The target is an ester cyclase from Cerasicoccus.

Target sequence: MTPTELTHAWFQRVWNDRDEAAIYELLAPDTVIEGLNLPASGPAGFVPFYQTILKNFQGHHVEVQQVLEQDGLVVGHAVFTGIHSLTQTPVAIEFSLSVRWENGKIVEAKNVIDYLPMLSQLKLFSQETLGEALGLLPPKPNNDPTA

Starting minibinder: SNFDSSYSPEEIRSLIKEVSFLLVMAQTPIEELRRLAARFLEALRSGSGEGLFEILEELREIARANQ

The predicted pose of the binder on its target:
């Protein structure tokens, strides 16, 4: 299988098929996975994160989008969708992925994912209010029409 | 917003990321989740690194209690 095909197989088997054994098959004990704030390398770090996601989302699916491949490295984007269990709200989050394959195993990976926009999707606060709090948008004026 | 100087920009980014992750994953009554989210928003608005850290500690305790 090509690195691109292996990357599709990783997301399909681990996430869409919910095959936890595939994690142990495809990750070496020392594989570093960045961007998920994991406390350990390899399956020891990834499996607890994976189980946390499964617990908090119903009917999740990962769609791998356009990817580019060079010399065992696959870089691109994917979309995670699901129903957030506590709030019963649908979510959709795009994230960036970078996965290096050697001998059919992931030797390193990096994910760029921002959970902050997901809080807006859960209706815990609006994206506009978040932008105001971060100083990215000006505070809204008073609702007085003369203001 | 400007965060207090007790925290580096990298520390603030890490706090925001971890708090936002743990808010999404919190196993707590939804009223408590809303209260924590409101406090998170206020810490962001006021630039309070200490506020972010306090919320993070509460979220870590919730996570430990549900293991």
């Amino acid at each position: 299988m090509t690195p691109t095909e292996l990357t599709h197989a990783w997301f399909q088997r681990v996430w869409n098929d919910r095959d936890e054994a595939a994690i142990y098959e495809l990750l070496a004990p020392d594989t570093v996975i960045e961007g998920l704030n994991l406390p350990a390398s390899g399956p020891a770090g990834f499996v607890p994160f994976y189980q946390t996601i499964l617990k908090n989302f119903q009917g999740h699916h990962v769609e791998v989008q356009q990817v580019l491949e060079q010399d065992g490295l696959v870089v691109g984007h994917a979309v995670f969708t699901g129903i957030h269990s506590l709030t019963q709200t649908p979510v959709a989050i795009e994230f960036s992925l970078s996965v290096r394959w050697e001998n059919g195993k992931i030797v390193e990976a990096k994910n760029v994912i921002d959970y902050l926009p997901m809080l807006s999707q859960l209706k815990l606060f609006s994206q506009e209010t978040l932008g105001e709090a971060l100083g990215l948008l000006p505070p809204k004026p008073n609702n007085d029409p003369t203001a | 917003s400007n965060f207090d100087s007790s925290y580096s920009p990298e520390e603030i980014r890490s706090l925001i990321k971890e708090v936002s992750f743990l808010l999404v994953m919190a196993q707590t009554p939804i009223e408590e989740l809303r209260r924590l989210a409101a406090r998170f928003l206020e810490a962001l608005r006021s630039g309070s690194g200490e506020g972010l850290f306090e919320i993070l500690e509460e979220l870590r305790e919730i996570a430990r209690a549900n293991q």

All structures and binding effects here are model predictions, not experimental findings.

## Step 1: L41→I

L41, in the binder's second helix, rests against the target's F125, T129 and L130. Carrying L41→I, the binder is predicted to attach more firmly. Isoleucine keeps those partners and adds A133, so its branching probably fits this largely nonpolar patch better. This design becomes the template, the basis for further swaps.

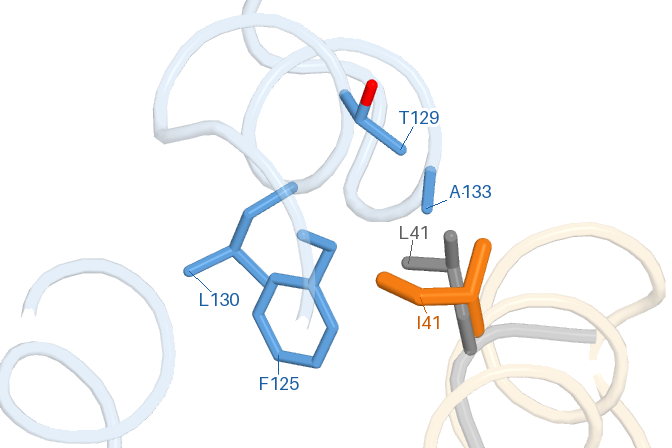
L41→I, with the old side chain gray, the new one orange, and target F125, T129, L130 and A133 blue. The close-ups each come from a single predicted structure, whose polar contacts are dashed; the text goes by what most predictions agree on, which may be fewer bonds.

## Step 2: P9→L

P9, early in the binder's first helix, has no lasting target contact. P9→L is predicted to be roughly neutral for binding. Leucine finds no partner either, and the template stays.

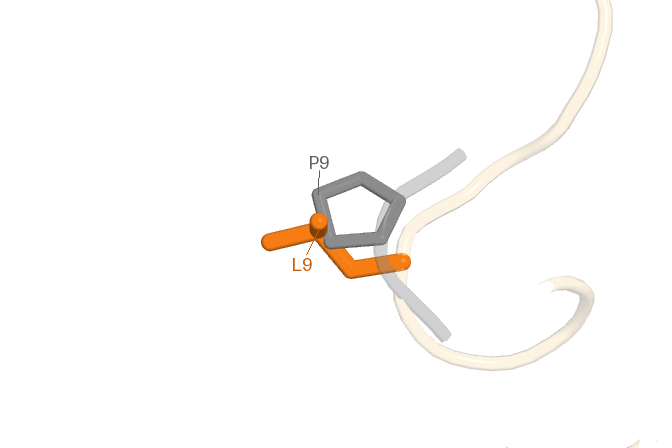
P9→L, with no target residue close enough to draw.

## Step 3: I16→V + E18→A + L33→R

In the first helix, I16 touches target L116 and E18 grazes N37; in the second, L33 lies against target L86 and L124. Against the template, these swaps are predicted to leave a far poorer binder, with no reliable pose. A charge between leucines may be costly, but the effects cannot be separated.

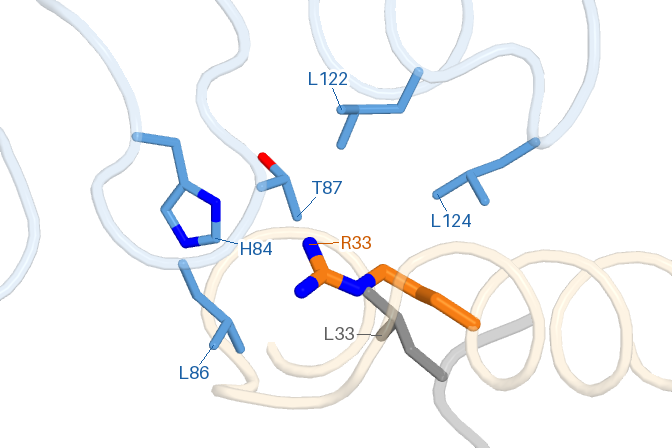
L33→R near target L86, T87 and L124.

## Step 4: F21→L

F21, in the first helix, sits against the target's aromatic F49 and Y115. With F21→L, the predicted outcome is a steep decline in binding. Leucine keeps Y115 but trades F49 for L36, while binder M25 moves from target N56 and F57 to F49. That disturbance of the neighboring packing may be the cost.

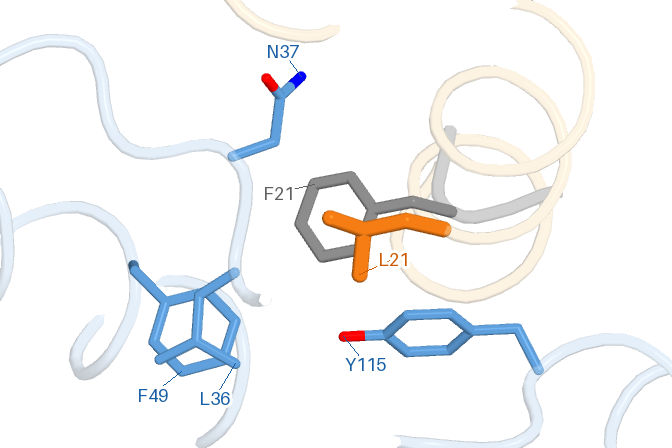
F21→L among target L36, N37, F49 and Y115.

## Step 5: M25→T + F40→M + R45→L

M25, in the first helix, contacts target T52, I53, N56 and F57. In the second, F40 covers target L116, L119 and F125, and R45 meets A133. Carrying these swaps, the binder is expected to attach far less firmly. No convincing pose emerges, perhaps because nonpolar bulk is lost from both helices at once.

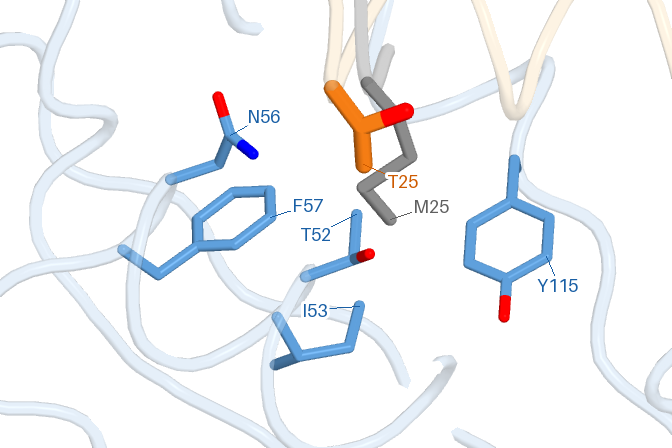
M25→T beside target T52, I53, N56 and F57.

## Step 6: I41→V

The template's I41 spans target F125, T129, L130 and A133. I41→V is predicted to be detrimental to binding. Valine retains only F125. It branches like isoleucine but is a carbon smaller, which suggests that reach matters as well as shape.

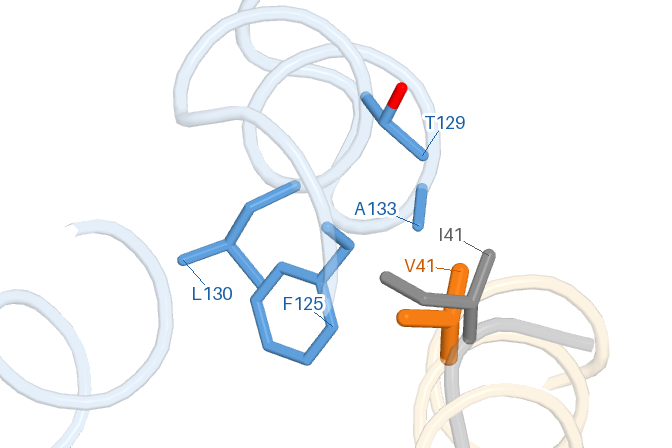
I41→V with target F125, T129, L130 and A133.

## Step 7: E18→H + I30→W + I41→V

E18 skims target N37, I30 in the second helix contacts target L86 and T87, and I41 fills the patch around F125. The swaps are predicted to leave a much poorer binder than the template.

H18 hydrogen-bonds to N37, W30 trades L86 for L124, and V41 loses L130 and A133. Binder I16, Q27 and L33 also lose contacts. Valine is unfavorable alone, and the bulky tryptophan may add to the cost.

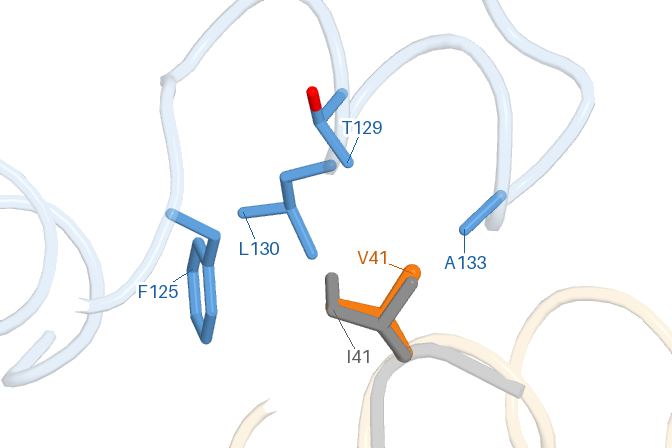
I41→V facing target F125, T129, L130 and A133.

## Step 8: S8→T

S8, in the binder's opening loop, makes no persistent target contact. With S8→T, the computed outcome is essentially no change in binding. Threonine also stays clear of the target, and the template keeps serine.

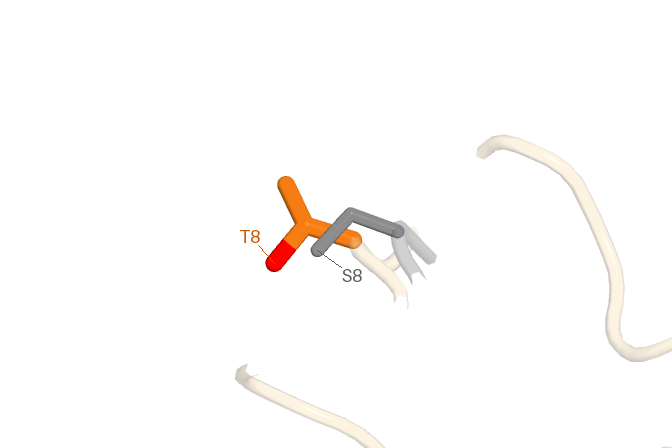
S8→T, with no target residue within drawing range.

## Step 9: L33→D

L33 nestles against L86 and L124, both in target loops. Carrying L33→D, the binder is predicted to attach much less firmly. Aspartate keeps only L124, and binder V24 shifts from target L119 to L122. Leucines offer a charged group nothing in return for the water it sheds, which likely explains the loss.

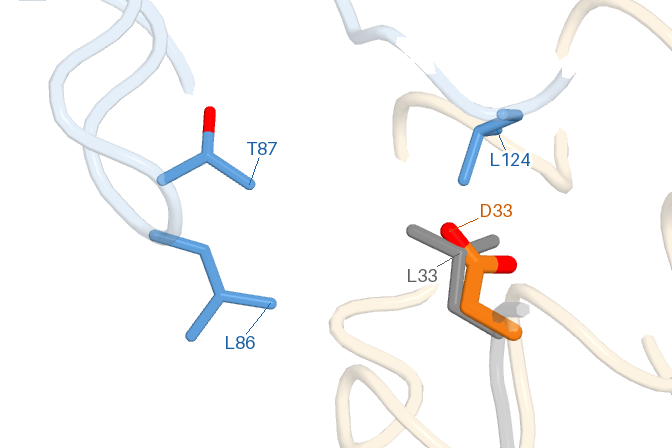
L33→D beside target L86, T87 and L124.

## Step 10: I16→T + L44→H + N66→H

I16 contacts target L116, L44 in the second helix contacts target A133 and L134, and N66 in the third brushes target K55. Together the swaps are predicted to be highly detrimental to binding, and the pose is uncertain. Making two nonpolar contacts more polar is a plausible cause, though neither is tested alone.

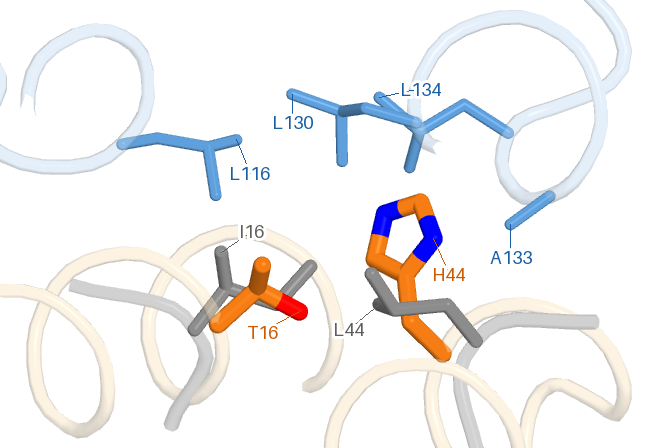
L44→H and I16→T, laid onto the template's pose near target L116, L130, A133 and L134.

## Step 11: S1→Q + L33→W + R45→I

S1, at the binder's tip, lightly touches target A133, L134 and G135. L33 meets target L86 and L124, and R45 meets A133. Against the template, the result is predicted to be a far poorer binder, without a dependable pose. Tryptophan may crowd the leucines, but the other swaps could also be responsible.

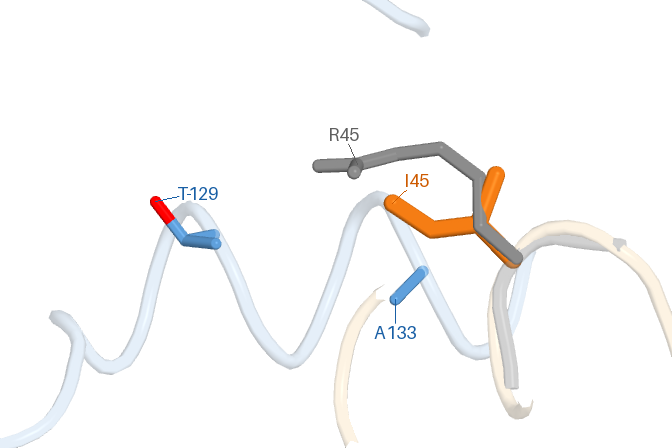
R45→I, laid onto the template's pose near target T129 and A133.

## Step 12: A26→S + L33→A + R45→I

A26, in the loop after the first helix, grazes target N56 and L86, while L33 lies on L86 and L124, and R45 on A133. The predicted outcome is a sharp decline in binding, with no settled pose. Alanine may leave a gap at position 33, although R45→I, shared with step 11, could account for both results.

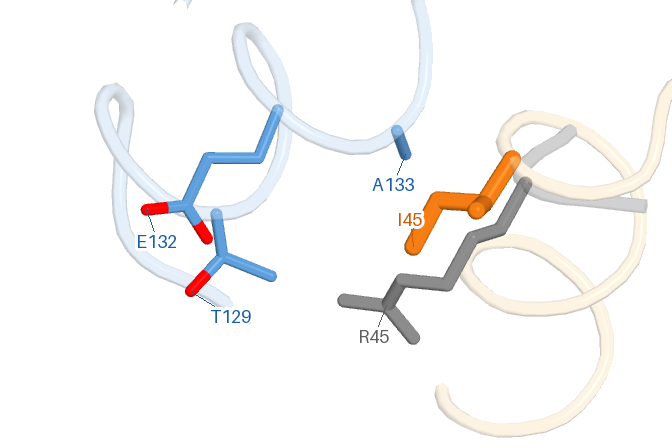
R45→I, laid onto the template's pose near target T129, E132 and A133.

## Step 13: S20→G + F21→D + E57→R

In the first helix, S20 contacts target Y115 and L116, and F21 contacts F49 and Y115. E57, in the third, has no regular target partner. Carrying these swaps, the binder is predicted to attach more firmly, and it becomes the template.

The pose shifts. G20 only skims target Y115, M118 and L119, D21 hydrogen-bonds to Y115, and R57 stays out of contact. Binder K17 gains Y115, and L23 gains M118 and takes over V24's backbone hydrogen bond to target H84. Both L23 and V24 leave L119. Glycine may let the helix reseat while aspartate secures the tyrosine, but no swap can be credited individually.

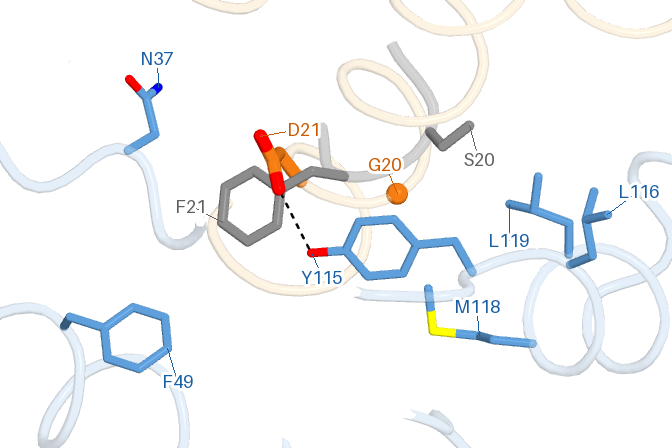
S20→G and F21→D near target F49, Y115, L116, M118 and L119.

## Step 14: S1→A

In the new template, S1 has no sustained target contact. S1→A is predicted to be about neutral for binding. Alanine makes none either, so serine is kept.

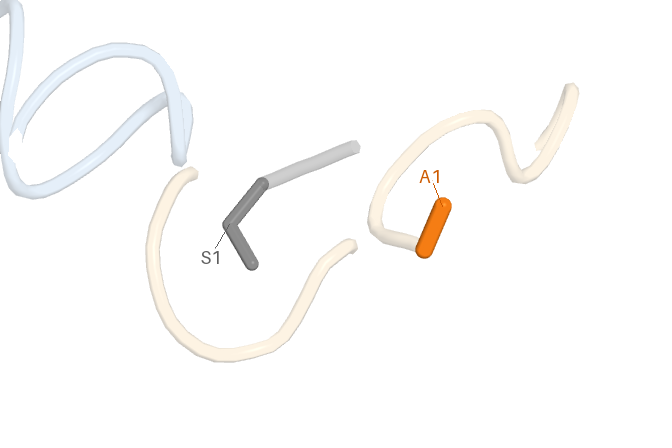
S1→A, with the old binder laid onto the new pose and no target residue near enough to draw.

## Step 15: R45→V

R45 leans on A133 in a target helix. Against the template, R45→V is predicted to leave a far poorer binder, with no trustworthy pose. That modest contact hardly explains so large a drop. Arginine's length or charge may matter, which would also fit the earlier variants with leucine or isoleucine here.

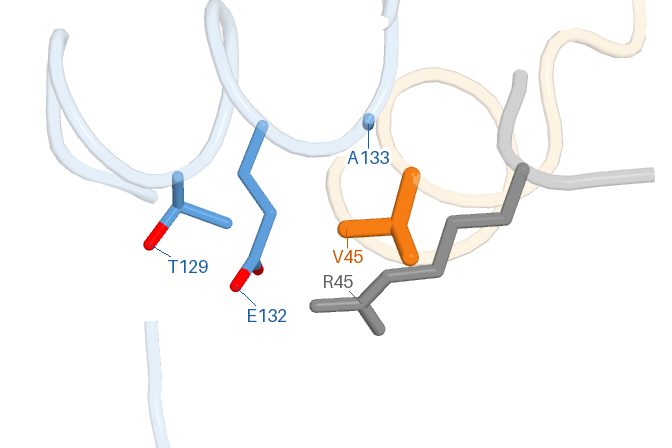
R45→V, laid onto the template's pose near target T129, E132 and A133.

## Step 16: K17→Q + A37→T + L44→A

K17, in the first helix, hydrogen-bonds to the backbone of target G35 and touches Y115. In the second, A37 sits against target L124 and F125, and L44 against A133 and L134. The computed outcome is a large decline in binding.

The pose moves: Q17 loses the G35 bond, A44 loses L134, and T37 keeps its partners. Binder I41 also leaves target F125 and A133, and R34 leaves K123. The shorter side chains and the extra bulk at 37 could each contribute.

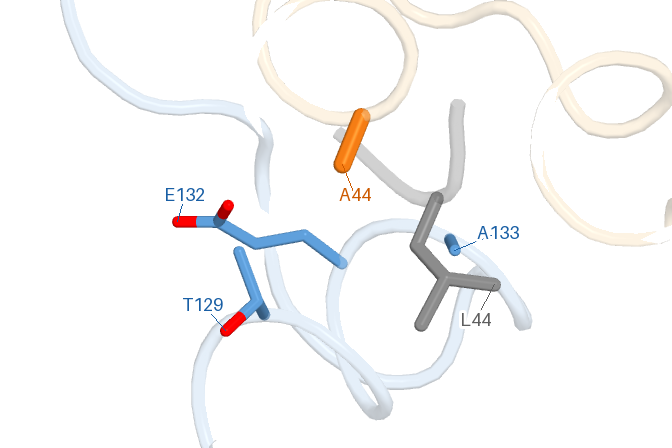
L44→A, with the old binder laid onto the new pose near target T129, E132 and A133.

## Step 17: G20→S + D21→F + I30→L

G20 lies lightly against target Y115, M118 and L119, D21 hydrogen-bonds to Y115, and I30 touches T87. Carrying these swaps, the binder is expected to attach less firmly.

S20 and F21 recover their original contacts, the bond to target H84 returns to binder V24, and L30 trades T87 for L86. Since R57 remains, the G20 and D21 pair probably underlies step 13's gain, though I30→L clouds the comparison.

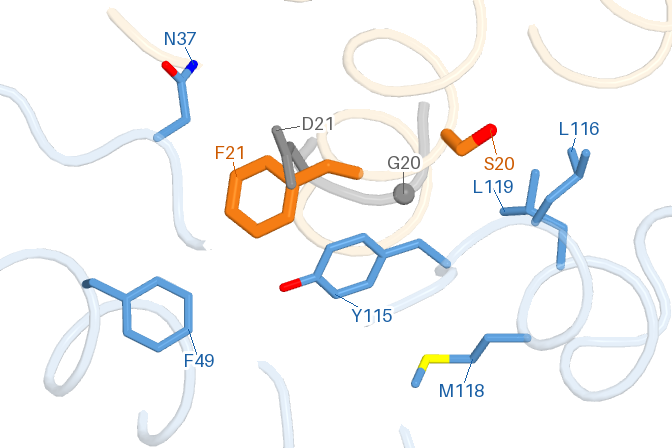
G20→S and D21→F near target F49, Y115, L116, M118 and L119.

## Step 18: V19→I

V19, in the first helix, makes only glancing contact with target L119 and L124. V19→I is predicted to be strongly detrimental to binding, and no credible pose is found. There may be no room for the extra carbon, but the contacts do not establish this.

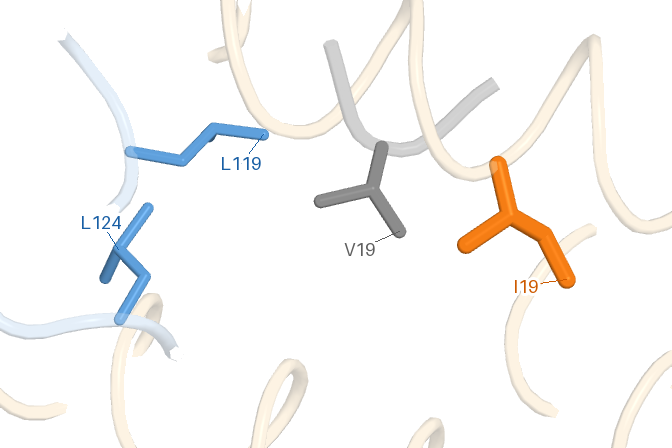
V19→I beside target L119 and L124.

## What the target wants

The best design comes from step 13 and carries S20→G + F21→D + L41→I + E57→R. It has a confidently modelled interface and is predicted to bind far better than the start.

Final sequence: SNFDSSYSPEEIRSLIKEVGDLLVMAQTPIEELRRLAARFIEALRSGSGEGLFEILRELREIARANQ

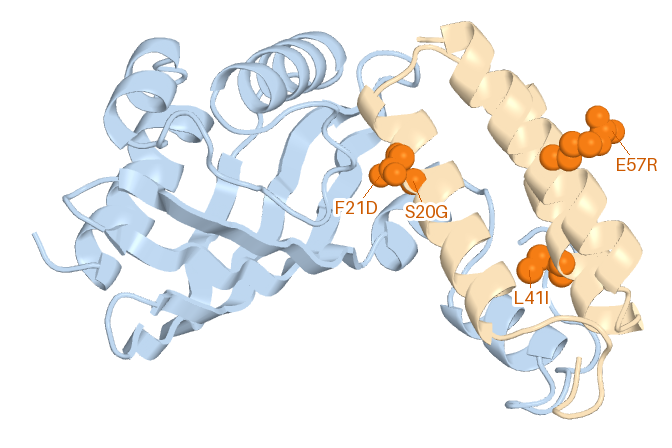
The final complex, with the target pale blue, the binder pale orange, and side chains that differ from the start as orange spheres.

On the binder's first helix, the predictions favor G20 with D21, which hydrogen-bonds to target Y115, alongside K17 reaching the G35 backbone. Nonpolar I16 covers target L116, while L23, V24 and M25 cover the surface around F49, F57 and M118. The backbones of L23 and V24 bond to target H84 and N56.

On the second helix, they favor nonpolar side chains against the target's stretch from L124 to L134: small A37, aromatic F40, L44, and isoleucine over leucine or valine at 41. R34 bonds to the target's L122 backbone, and R45 is best left as arginine. Support for I16, K17, M25, A37, F40 and L44 comes only from contacts and combined swaps.

The predictions argue against isoleucine at binder position 19, leucine at 21, aspartate at 33 (tested in the earlier pose) and valine at 41 or 45. The swaps tried alone at 1, 8 and 9, which make no steady target contact, change little.